User: The target is TsaE, a tRNA threonylcarbamoyladenosine biosynthesis protein: MLLGERLRPGDVVLLTGELGAGKTTFVRGVAQGTGSSAPVASPTFQLVRVYPGRVQLAHVDLYRIENTSELRELGLEELAEQGAVVVEWGDRLEVDGAARIEIDHLGGDRRLIRTTRDLDH

The starting antibody Fv is: VH: QVQLVQSGAEVKKPGSSVKVSCKASGGTSNSNTISWVRQAPGQGLEWMGWINLISGKTNYAQKFQGRVIITADESSNTAYMELNSLKSEDTAVYYCAKHERLYDRSNPSYSVNVLAIWGQGTMVTVSS VL: DIVLTQTPLSLPVSLGDQASISCRSSQSVSHKWLANRLHWYLQKPGQSPKLLIYKVSNRASGVPDRFSGSGSGTDFTLKISRVEAEDLGVYFCSQLGFRGGTTFGAGTKLELK

Backbone model:
Amino acid sequence: MLLGERLRPGDVVLLTGELGAGKTTFVRGVAQGTGSSAPVASPTFQLVRVYPGRVQLAHVDLYRIENTSELRELGLEELAEQGAVVVEWGDRLEVDGAARIEIDHLGGDRRLIRTTRDLDH
Amino acid sequence: QVQLVQSGAEVKKPGSSVKVSCKASGGTSNSNTISWVRQAPGQGLEWMGWINLISGKTNYAQKFQGRVIITADESSNTAYMELNSLKSEDTAVYYCAKHERLYDRSNPSYSVNVLAIWGQGTMVTVSS
Amino acid sequence: DIVLTQTPLSLPVSLGDQASISCRSSQSVSHKWLANRLHWYLQKPGQSPKLLIYKVSNRASGVPDRFSGSGSGTDFTLKISRVEAEDLGVYFCSQLGFRGGTTFGAGTKLELK
């Protein structure tokens, strides 16, 4: 939630950590912090979901991307210009100035969340 | 140090199934994911799938989708790989490998998940 | 999925030689944000594979500094500055594909002339 309150247009947040850790619950908190009341779900077949709020939040899941052409078609740079972007499976990207957050599963409902790079502001 | 110990060699007939175990013991790791990789005689490495031992989530290579079942027992730190409808071309050494998250030395905010620790391998021979 | 093409498939050497192994990815020119995440493994005769280099150029623990990795985009290289007997075996490049699965190259056998 606190991260969502800090987000500005242009911010990119890369979610990383162990494979299979499940990161959508974290995104739910981020969306709440941007002031969104929209339901948060994994952007399965759509690859991208956009949540309105104080700042637009684009929720991207790179798990289903099959090639670089699909990655380019997402328009990640344009989404970042329009608002903030949070990326599941973000270890595939290296973006200057992006925040990086590692998420590991501890069993049951518990997760370990570690900021390895914070927002520049 | 984490060690992976696999079950022993097996001889199977075509059409049957095999289930290989992989027990993780000792040390700690920053990842709970185990992959299965096979190697036919004289051939390269072929990834089959992974499982997260804690969440139970799996990911299978398309070639094996529908024939492979990867499961885990969190309480014993053991992963299992079951391959069904065996054919002679399934004769191979089957490895389990535990993932580890490693950090880029030039920019430690970035990491990769790699197959850092490998089991000894389990030979599965399929012959009539 | 991604195909990794290694060249050469067999590399005969004398001890003390410099050796160079290439790995090329079928993935097209990188998006500027796409990370270079190529790894190298060595499988010595009769042994399981072992991690050698991760994320292009990072040596795994215990790997001598005569091993170096380089490259970006689609072209990657592993170099051994002075081959020793313990370096003989099959070298595999590897990359995590878009669907979260791992792809291996076909391998390069480093062997004595």
């Amino acid at each position: 939630m606190l991260l969502g309150e800090r987000l500005r247009p242009g911010d990119v947040v890369l979610l990383t950590g162990e494979l299979g850790a499940g990161k959508t619950t974290f995104v739910r908190g981020v969306a709440q912090g941007t002031g969104s009341s929209a339901p948060v779900a994994s952007p399965t077949f759509q690859l991208v979901r956009v949540y309105p709020g104080r700042v637009q939040l684009a929720h991207v899941d790179l798990y289903r991307i099959e090639n670089t052409s699909e990655l380019r078609e997402l328009g990640l740079e344009e989404l970042a210009e329009q608002g903030a972007v949070v990326v599941e499976w973000g270890d595939r990207l290296e973006v200057d100035g992006a925040a990086r957050i590692e998420i590991d599963h501890l069993g049951g409902d518990r997760r370990l969340i570690r900021t390895t790079r914070d927002l520049d502001h | 140090q984490v060690q992976l110990v696999q079950s022993g060699a097996e001889v199977k007939k075509p059409g049957s199934s095999v289930k290989v175990s992989c027990k993780a013991s000792g040390g700690t790791s920053n990842s709970n994911t185990i992959s299965w990789v096979r190697q036919a005689p004289g051939q390269g490495l072929e990834w089959m799938g992974w499982i997260n031992l804690i969440s139970g989530k799996t990911n299978y290579a398309q070639k094996f989708q529908g024939r492979v079942i990867i499961t885990a027992d969190e309480s014993s730190n053991t992963a299992y790989m079951e391959l069904n409808s065996l054919k002679s071309e399934d004769t191979a050494v089957y490895y389990c490998a535990k993932h580890e998250r490693l950090y880029d030395r030039s920019n430690p905010s970035y990491s990769v998940n790699v197959l850092a620790i490998w089991g000894q391998g389990t030979m599965v021979t399929v012959s009539s | 999925d991604i195909v990794l093409t290694q060249t050469p498939l067999s590399l005969p050497v004398s001890l003390g030689d410099q050796a160079s192994i290439s790995c090329r990815s079928s993935q097209s020119v990188s998006h500027k944000w796409l990370a270079n995440r190529l790894h190298w493994y060595l499988q010595k005769p009769g042994q399981s594979p072992k991690l050698l280099i991760y994320k292009v150029s990072n040596r795994a623990s215990g790997v001598p500094d005569r091993f170096s990795g380089s490259g970006s985009g689609t072209d990657f290289t592993l170099k051994i500055s002075r081959v020793e007997a313990e370096d003989l075996g099959v070298y595999f490049c590897s990359q995590l594909g878009f669907r979260g699965g791992t792809t291996f190259g076909a391998g390069t056998k480093l062997e004595l002339k």

Where does it sit?

Advisor: The heavy chain meets the target's E18 loop and the strand around E102, while the light chain covers target residues from I65 to E77 and from D91 to V95. Numbering is sequential along each chain. All structures and binding effects here are computed from a model's assessment of the interface, not measured.

User: Round 1 is heavy-chain Y103F with light-chain S30L/F98Y. What happens?

Advisor: Heavy-chain Y103 hydrogen-bonds to target E102 and R114. Light-chain S30 has no steady partner, while F98 lies against target I65, E66, N67 and R92. The combination is predicted to be deleterious. No reliable pose emerges, so blaming the lost tyrosine hydroxyl is only a guess. The start remains the template.

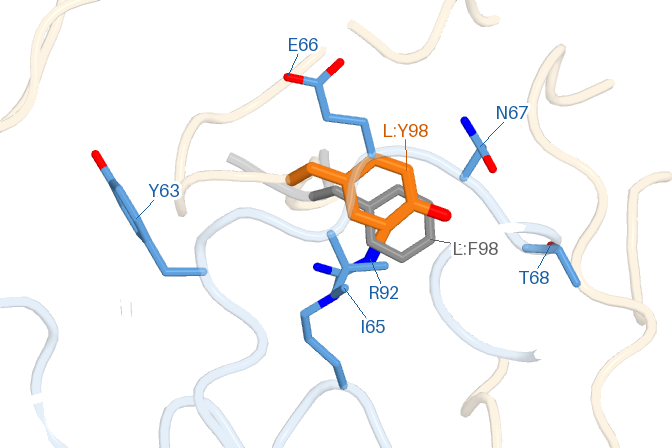
Light-chain F98Y near target I65 and R92, with the old side chain gray, the new orange and target residues blue. Throughout, dashed lines are the polar contacts of just the one model drawn; a bond that most other predictions lack is treated as absent in the text.

User: And heavy-chain S31T?

Advisor: The serine grazes target E18. This swap is predicted to be neutral and is not kept. Threonine rests more fully against E18, apparently to little effect.

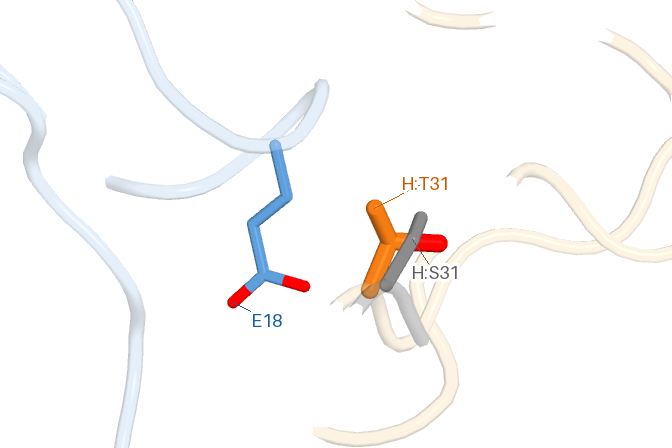
Heavy-chain S31T beside target E18.

User: What about heavy-chain S109W?

Advisor: The serine's backbone hydrogen-bonds to target R100. Tryptophan is predicted to be deleterious, so the template stays. The variant cannot be placed confidently; the large ring may be hard to accommodate.

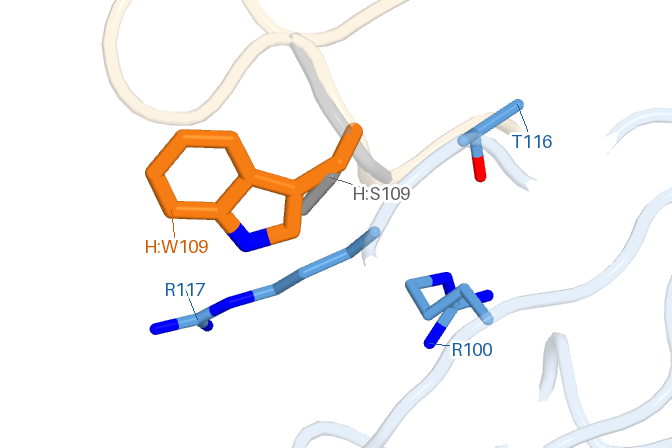
Heavy-chain S109W near target R100, T116 and R117.

User: Round 4 is light-chain L96P.

Advisor: The leucine only brushes target D91. Proline is predicted to be beneficial and enters the template. It makes no steady contact itself, but heavy-chain N107 gains a hydrogen bond to target E94, and heavy-chain Y110 one to the target's D91 backbone. Light-chain G97 loses its bond to target R92. Proline's rigidity may reposition the neighboring loops.

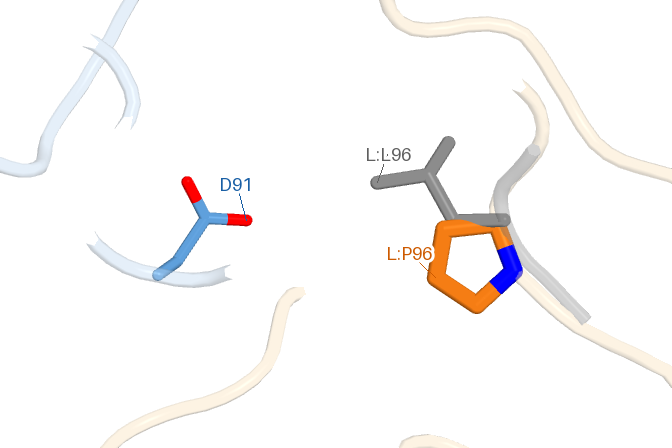
Light-chain L96P beside target D91.

User: How does heavy-chain S31T fare with light-chain H31E/G100W?

Advisor: Heavy-chain S31 has no stable contact here. Light-chain H31 leans on target L71 and R72, and light-chain G100 skims target Y63 and W89. The set is predicted to be strongly deleterious and is dropped. Without a trustworthy pose, the cause is unclear.

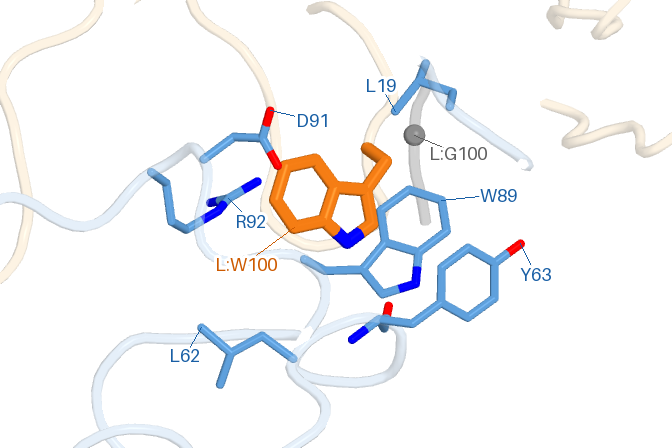
Light-chain G100W among target Y63, W89, D91 and R92.

User: And light-chain V29L/K55F/F98L?

Advisor: V29's backbone hydrogen-bonds to target T68, K55 forms a salt bridge with target E94, and F98 covers target I65, E66, N67 and R92. Together the swaps are predicted to be strongly deleterious, leaving the template unchanged. The pose is uncertain, but losing the charge pair or the aromatic ring could be responsible.

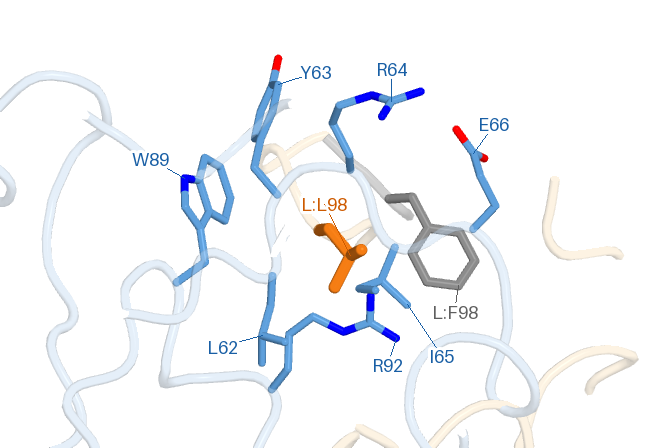
Light-chain F98L, overlaid on the template's pose near target I65, E66 and R92.

User: What does light-chain R99V do?

Advisor: The arginine touches target Y63 and pairs with E66, but also sits near the target's positive R64. Valine is predicted to be neutral and is not adopted. It merely grazes target R92. Relief from repulsion may offset the lost salt bridge.

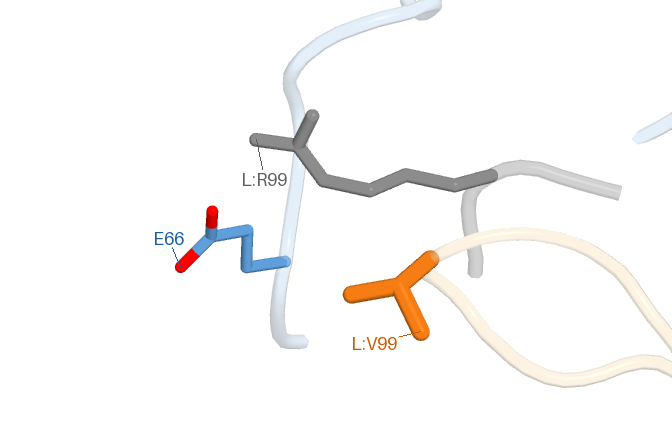
Light-chain R99V near target E66, with the old binder overlaid on the new pose.

User: Round 8 is light-chain V29S/R37L.

Advisor: V29 has its backbone bond to target T68. R37 contacts target D91 and R92, attracted by the first and repelled by the second. The pair is predicted to be beneficial and is carried forward. S29 has no steady partner, L37 rests against target R92, and light-chain Q27 gains a hydrogen bond to that arginine. Removing a positive charge there plausibly outweighs the lost D91 salt bridge, though neither swap is tested alone.

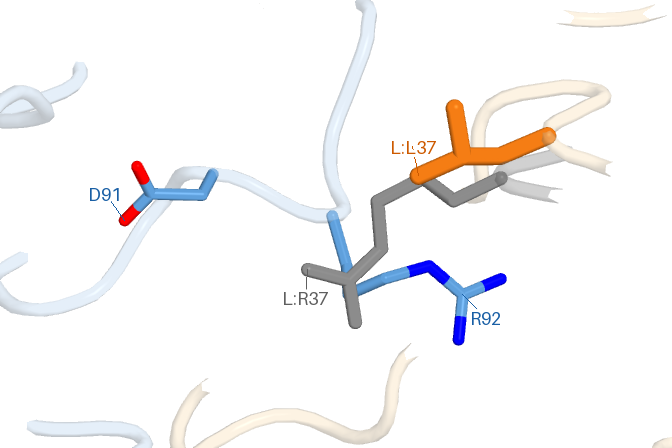
Light-chain R37L beside target D91 and R92.

User: What about heavy-chain N59S/Y110P with light-chain F98H?

Advisor: Heavy-chain N59 brushes target Y63. Heavy-chain Y110 bonds to the target's D91 backbone and lies against E94 and R100. Light-chain F98 now nestles among target L62, I65, L71 and R92. This round is predicted to be strongly deleterious and is discarded. No dependable pose results; removing the tyrosine or putting polar histidine among hydrophobic residues might each cost something.

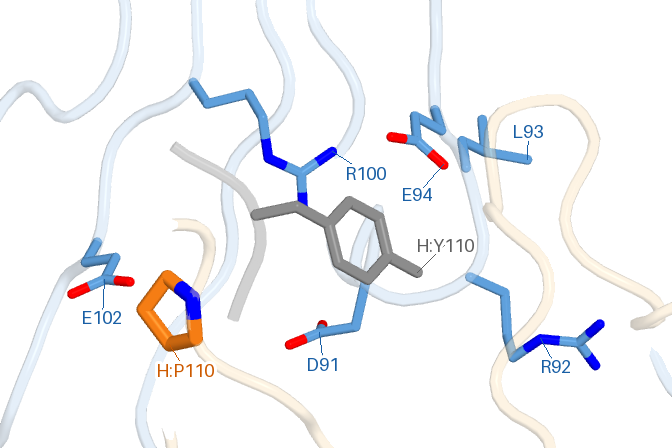
Heavy-chain Y110P, overlaid on the template's pose near target D91, E94 and R100.

User: And heavy-chain S109Y/V112T?

Advisor: S109 touches target T116 and bonds to it through its backbone, while V112 has no consistent contact. These swaps are predicted to be deleterious, so the template holds. The tyrosine adds a backbone bond to target R100 and contact with R117, and the threonine stays unengaged. The contacts do not explain the decline.

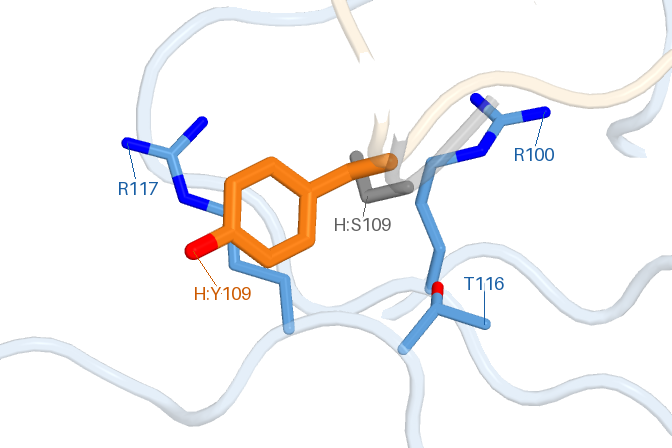
Heavy-chain S109Y near target R100, T116 and R117.

User: Round 11 combines heavy-chain S55T with light-chain F98W/R99Y.

Advisor: Heavy-chain S55 hydrogen-bonds to the target's G20 backbone. Light-chain F98 occupies the patch around target I65, while light-chain R99 bonds to the target's Y63 backbone and pairs with E66. The result is predicted to be strongly deleterious and is set aside. Two bulky new rings may crowd the loop, although there is no reliable pose to check.

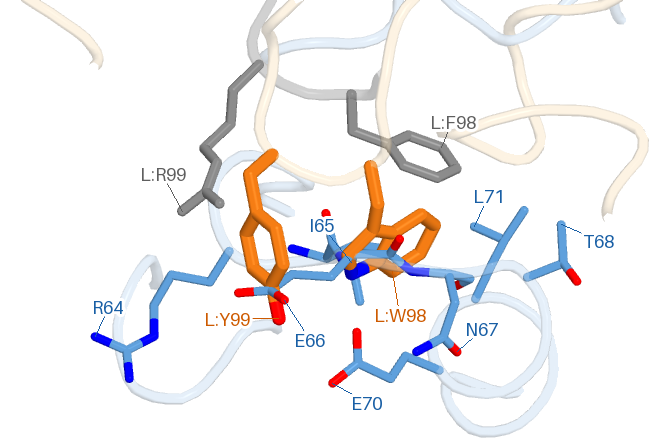
Light-chain F98W/R99Y, overlaid on the template's pose near target I65, E66 and L71.

User: What happens with heavy-chain S31T/K57E and light-chain G100W?

Advisor: Heavy-chain S31 grazes target E18, heavy-chain K57 rests on target G20, and light-chain G100 just reaches target L19. The combination is predicted to be beneficial and becomes the template. The threonine settles against target E18, and the glutamate skims E18 and W89. The tryptophan spreads over target G17, E18, W89 and D91, hydrogen-bonding to D91. Filling that space may help, but no swap is isolated. S31T and G100W also appear in round 5, so context seems to matter.

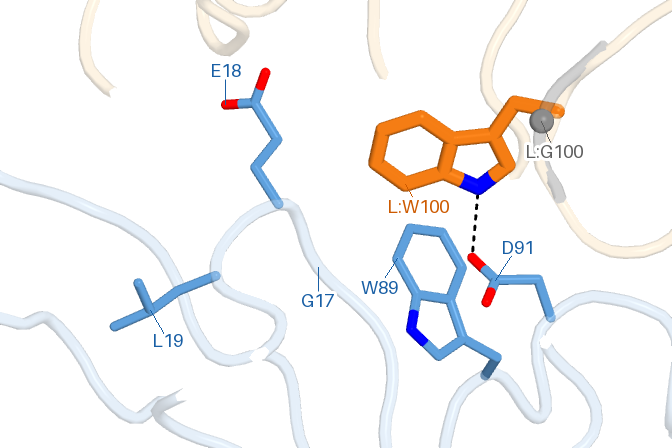
Light-chain G100W among target G17, E18, W89 and D91.

User: How does light-chain R99V do on this template?

Advisor: The arginine still engages target Y63 and E66. Its replacement is predicted to be neutral, and the template stays. Valine lies against target Y63 and W89, while heavy-chain N59 gains a hydrogen bond to that tyrosine, perhaps compensating for the lost polar contacts.

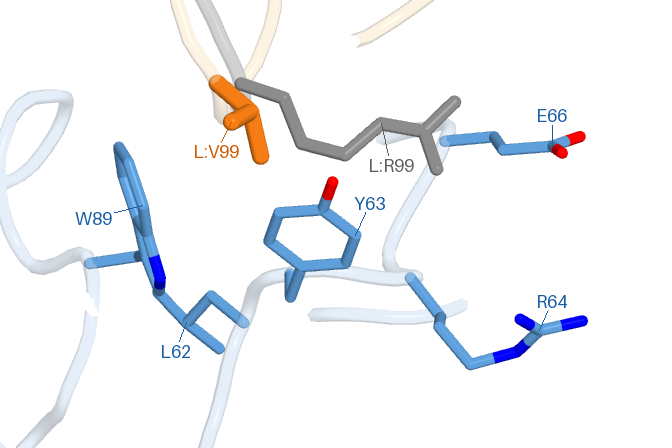
Light-chain R99V near target Y63, E66 and W89.

User: And light-chain H31E/R99V?

Advisor: H31 leans on target L71 and R72, and R99 engages target Y63 and E66. The pair is predicted to be neutral and is not kept. Glutamate preserves the histidine's contacts and adds a salt bridge to target R72, while valine again meets target Y63 and W89. One charge pair may simply replace another.

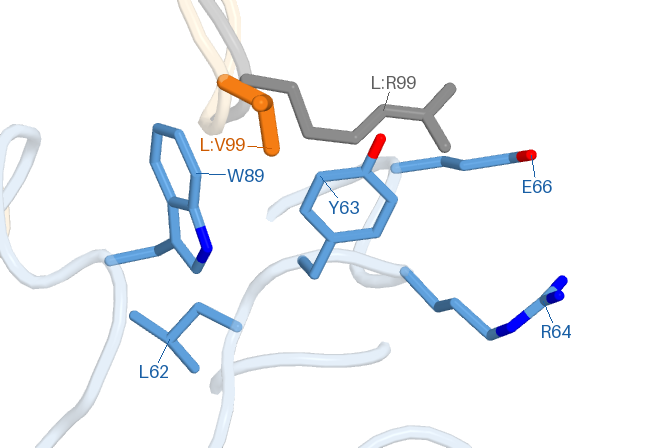
Light-chain R99V with target L62, Y63, R64, E66 and W89.

User: Round 15 is heavy-chain Y103A with light-chain Q27N/W33I.

Advisor: Heavy-chain Y103 bonds to target E102 and R114. Light-chain Q27 touches target T68 and bonds to R92. Light-chain W33 sits among target V12, L76, E77, A80, L93 and V95, with a backbone bond to E94. Changing all three is predicted to be strongly deleterious, so the template stands. The pose is unresolved, but smaller side chains probably underfill the pocket and lose hydrogen bonds.

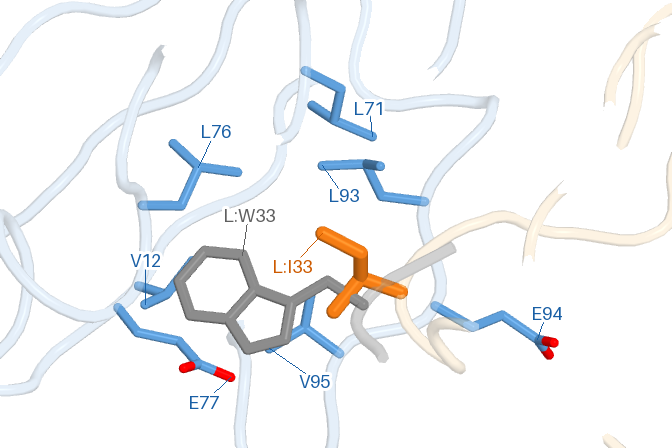
Light-chain W33I among target V12, L76, L93 and V95.

User: Which design is best overall?

Advisor: The round 12 template, carrying heavy-chain S31T/K57E and light-chain V29S/R37L/L96P/G100W. Its interface is confidently modelled and predicted to be far better than the start: VH: QVQLVQSGAEVKKPGSSVKVSCKASGGTSNTNTISWVRQAPGQGLEWMGWINLISGETNYAQKFQGRVIITADESSNTAYMELNSLKSEDTAVYYCAKHERLYDRSNPSYSVNVLAIWGQGTMVTVSS VL: DIVLTQTPLSLPVSLGDQASISCRSSQSSSHKWLANLLHWYLQKPGQSPKLLIYKVSNRASGVPDRFSGSGSGTDFTLKISRVEAEDLGVYFCSQPGFRWGTTFGAGTKLELK

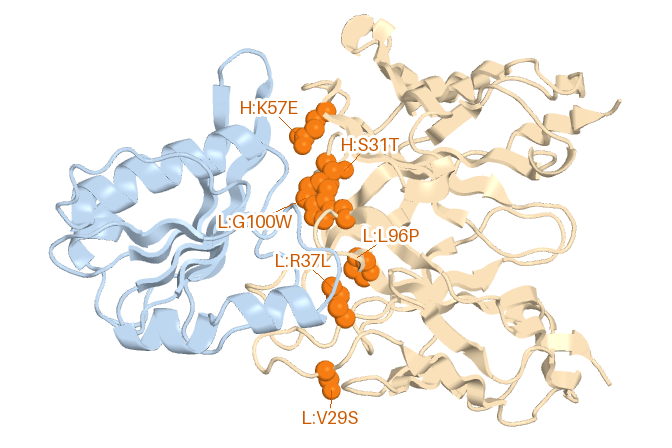
The final complex, with the target pale blue, the binder pale orange and changed side chains as orange spheres.

User: What does this target want from a binder?

Advisor: The predictions favor light-chain aromatics on three surfaces: W33 in the hydrophobic pocket around target L76, F98 against target L62, I65 and L71, and W100 beside target W89 and D91. They also favor polar partners for the target's acids: heavy-chain R101 and Y103 at target E102, and light-chain K55 and heavy-chain N107 at target E94, with heavy-chain Y110 alongside. These roles rest on modelled contacts and combined swaps, so their individual weights are uncertain.

Near target D91 and R92, the favored designs have proline at light-chain 96, the only improvement isolated, and uncharged leucine at light-chain 37. Light-chain 99 accepts arginine or valine. The predictions argue against large rings at heavy-chain 109, and against every tested combination that replaces light-chain F98 or heavy-chain Y103.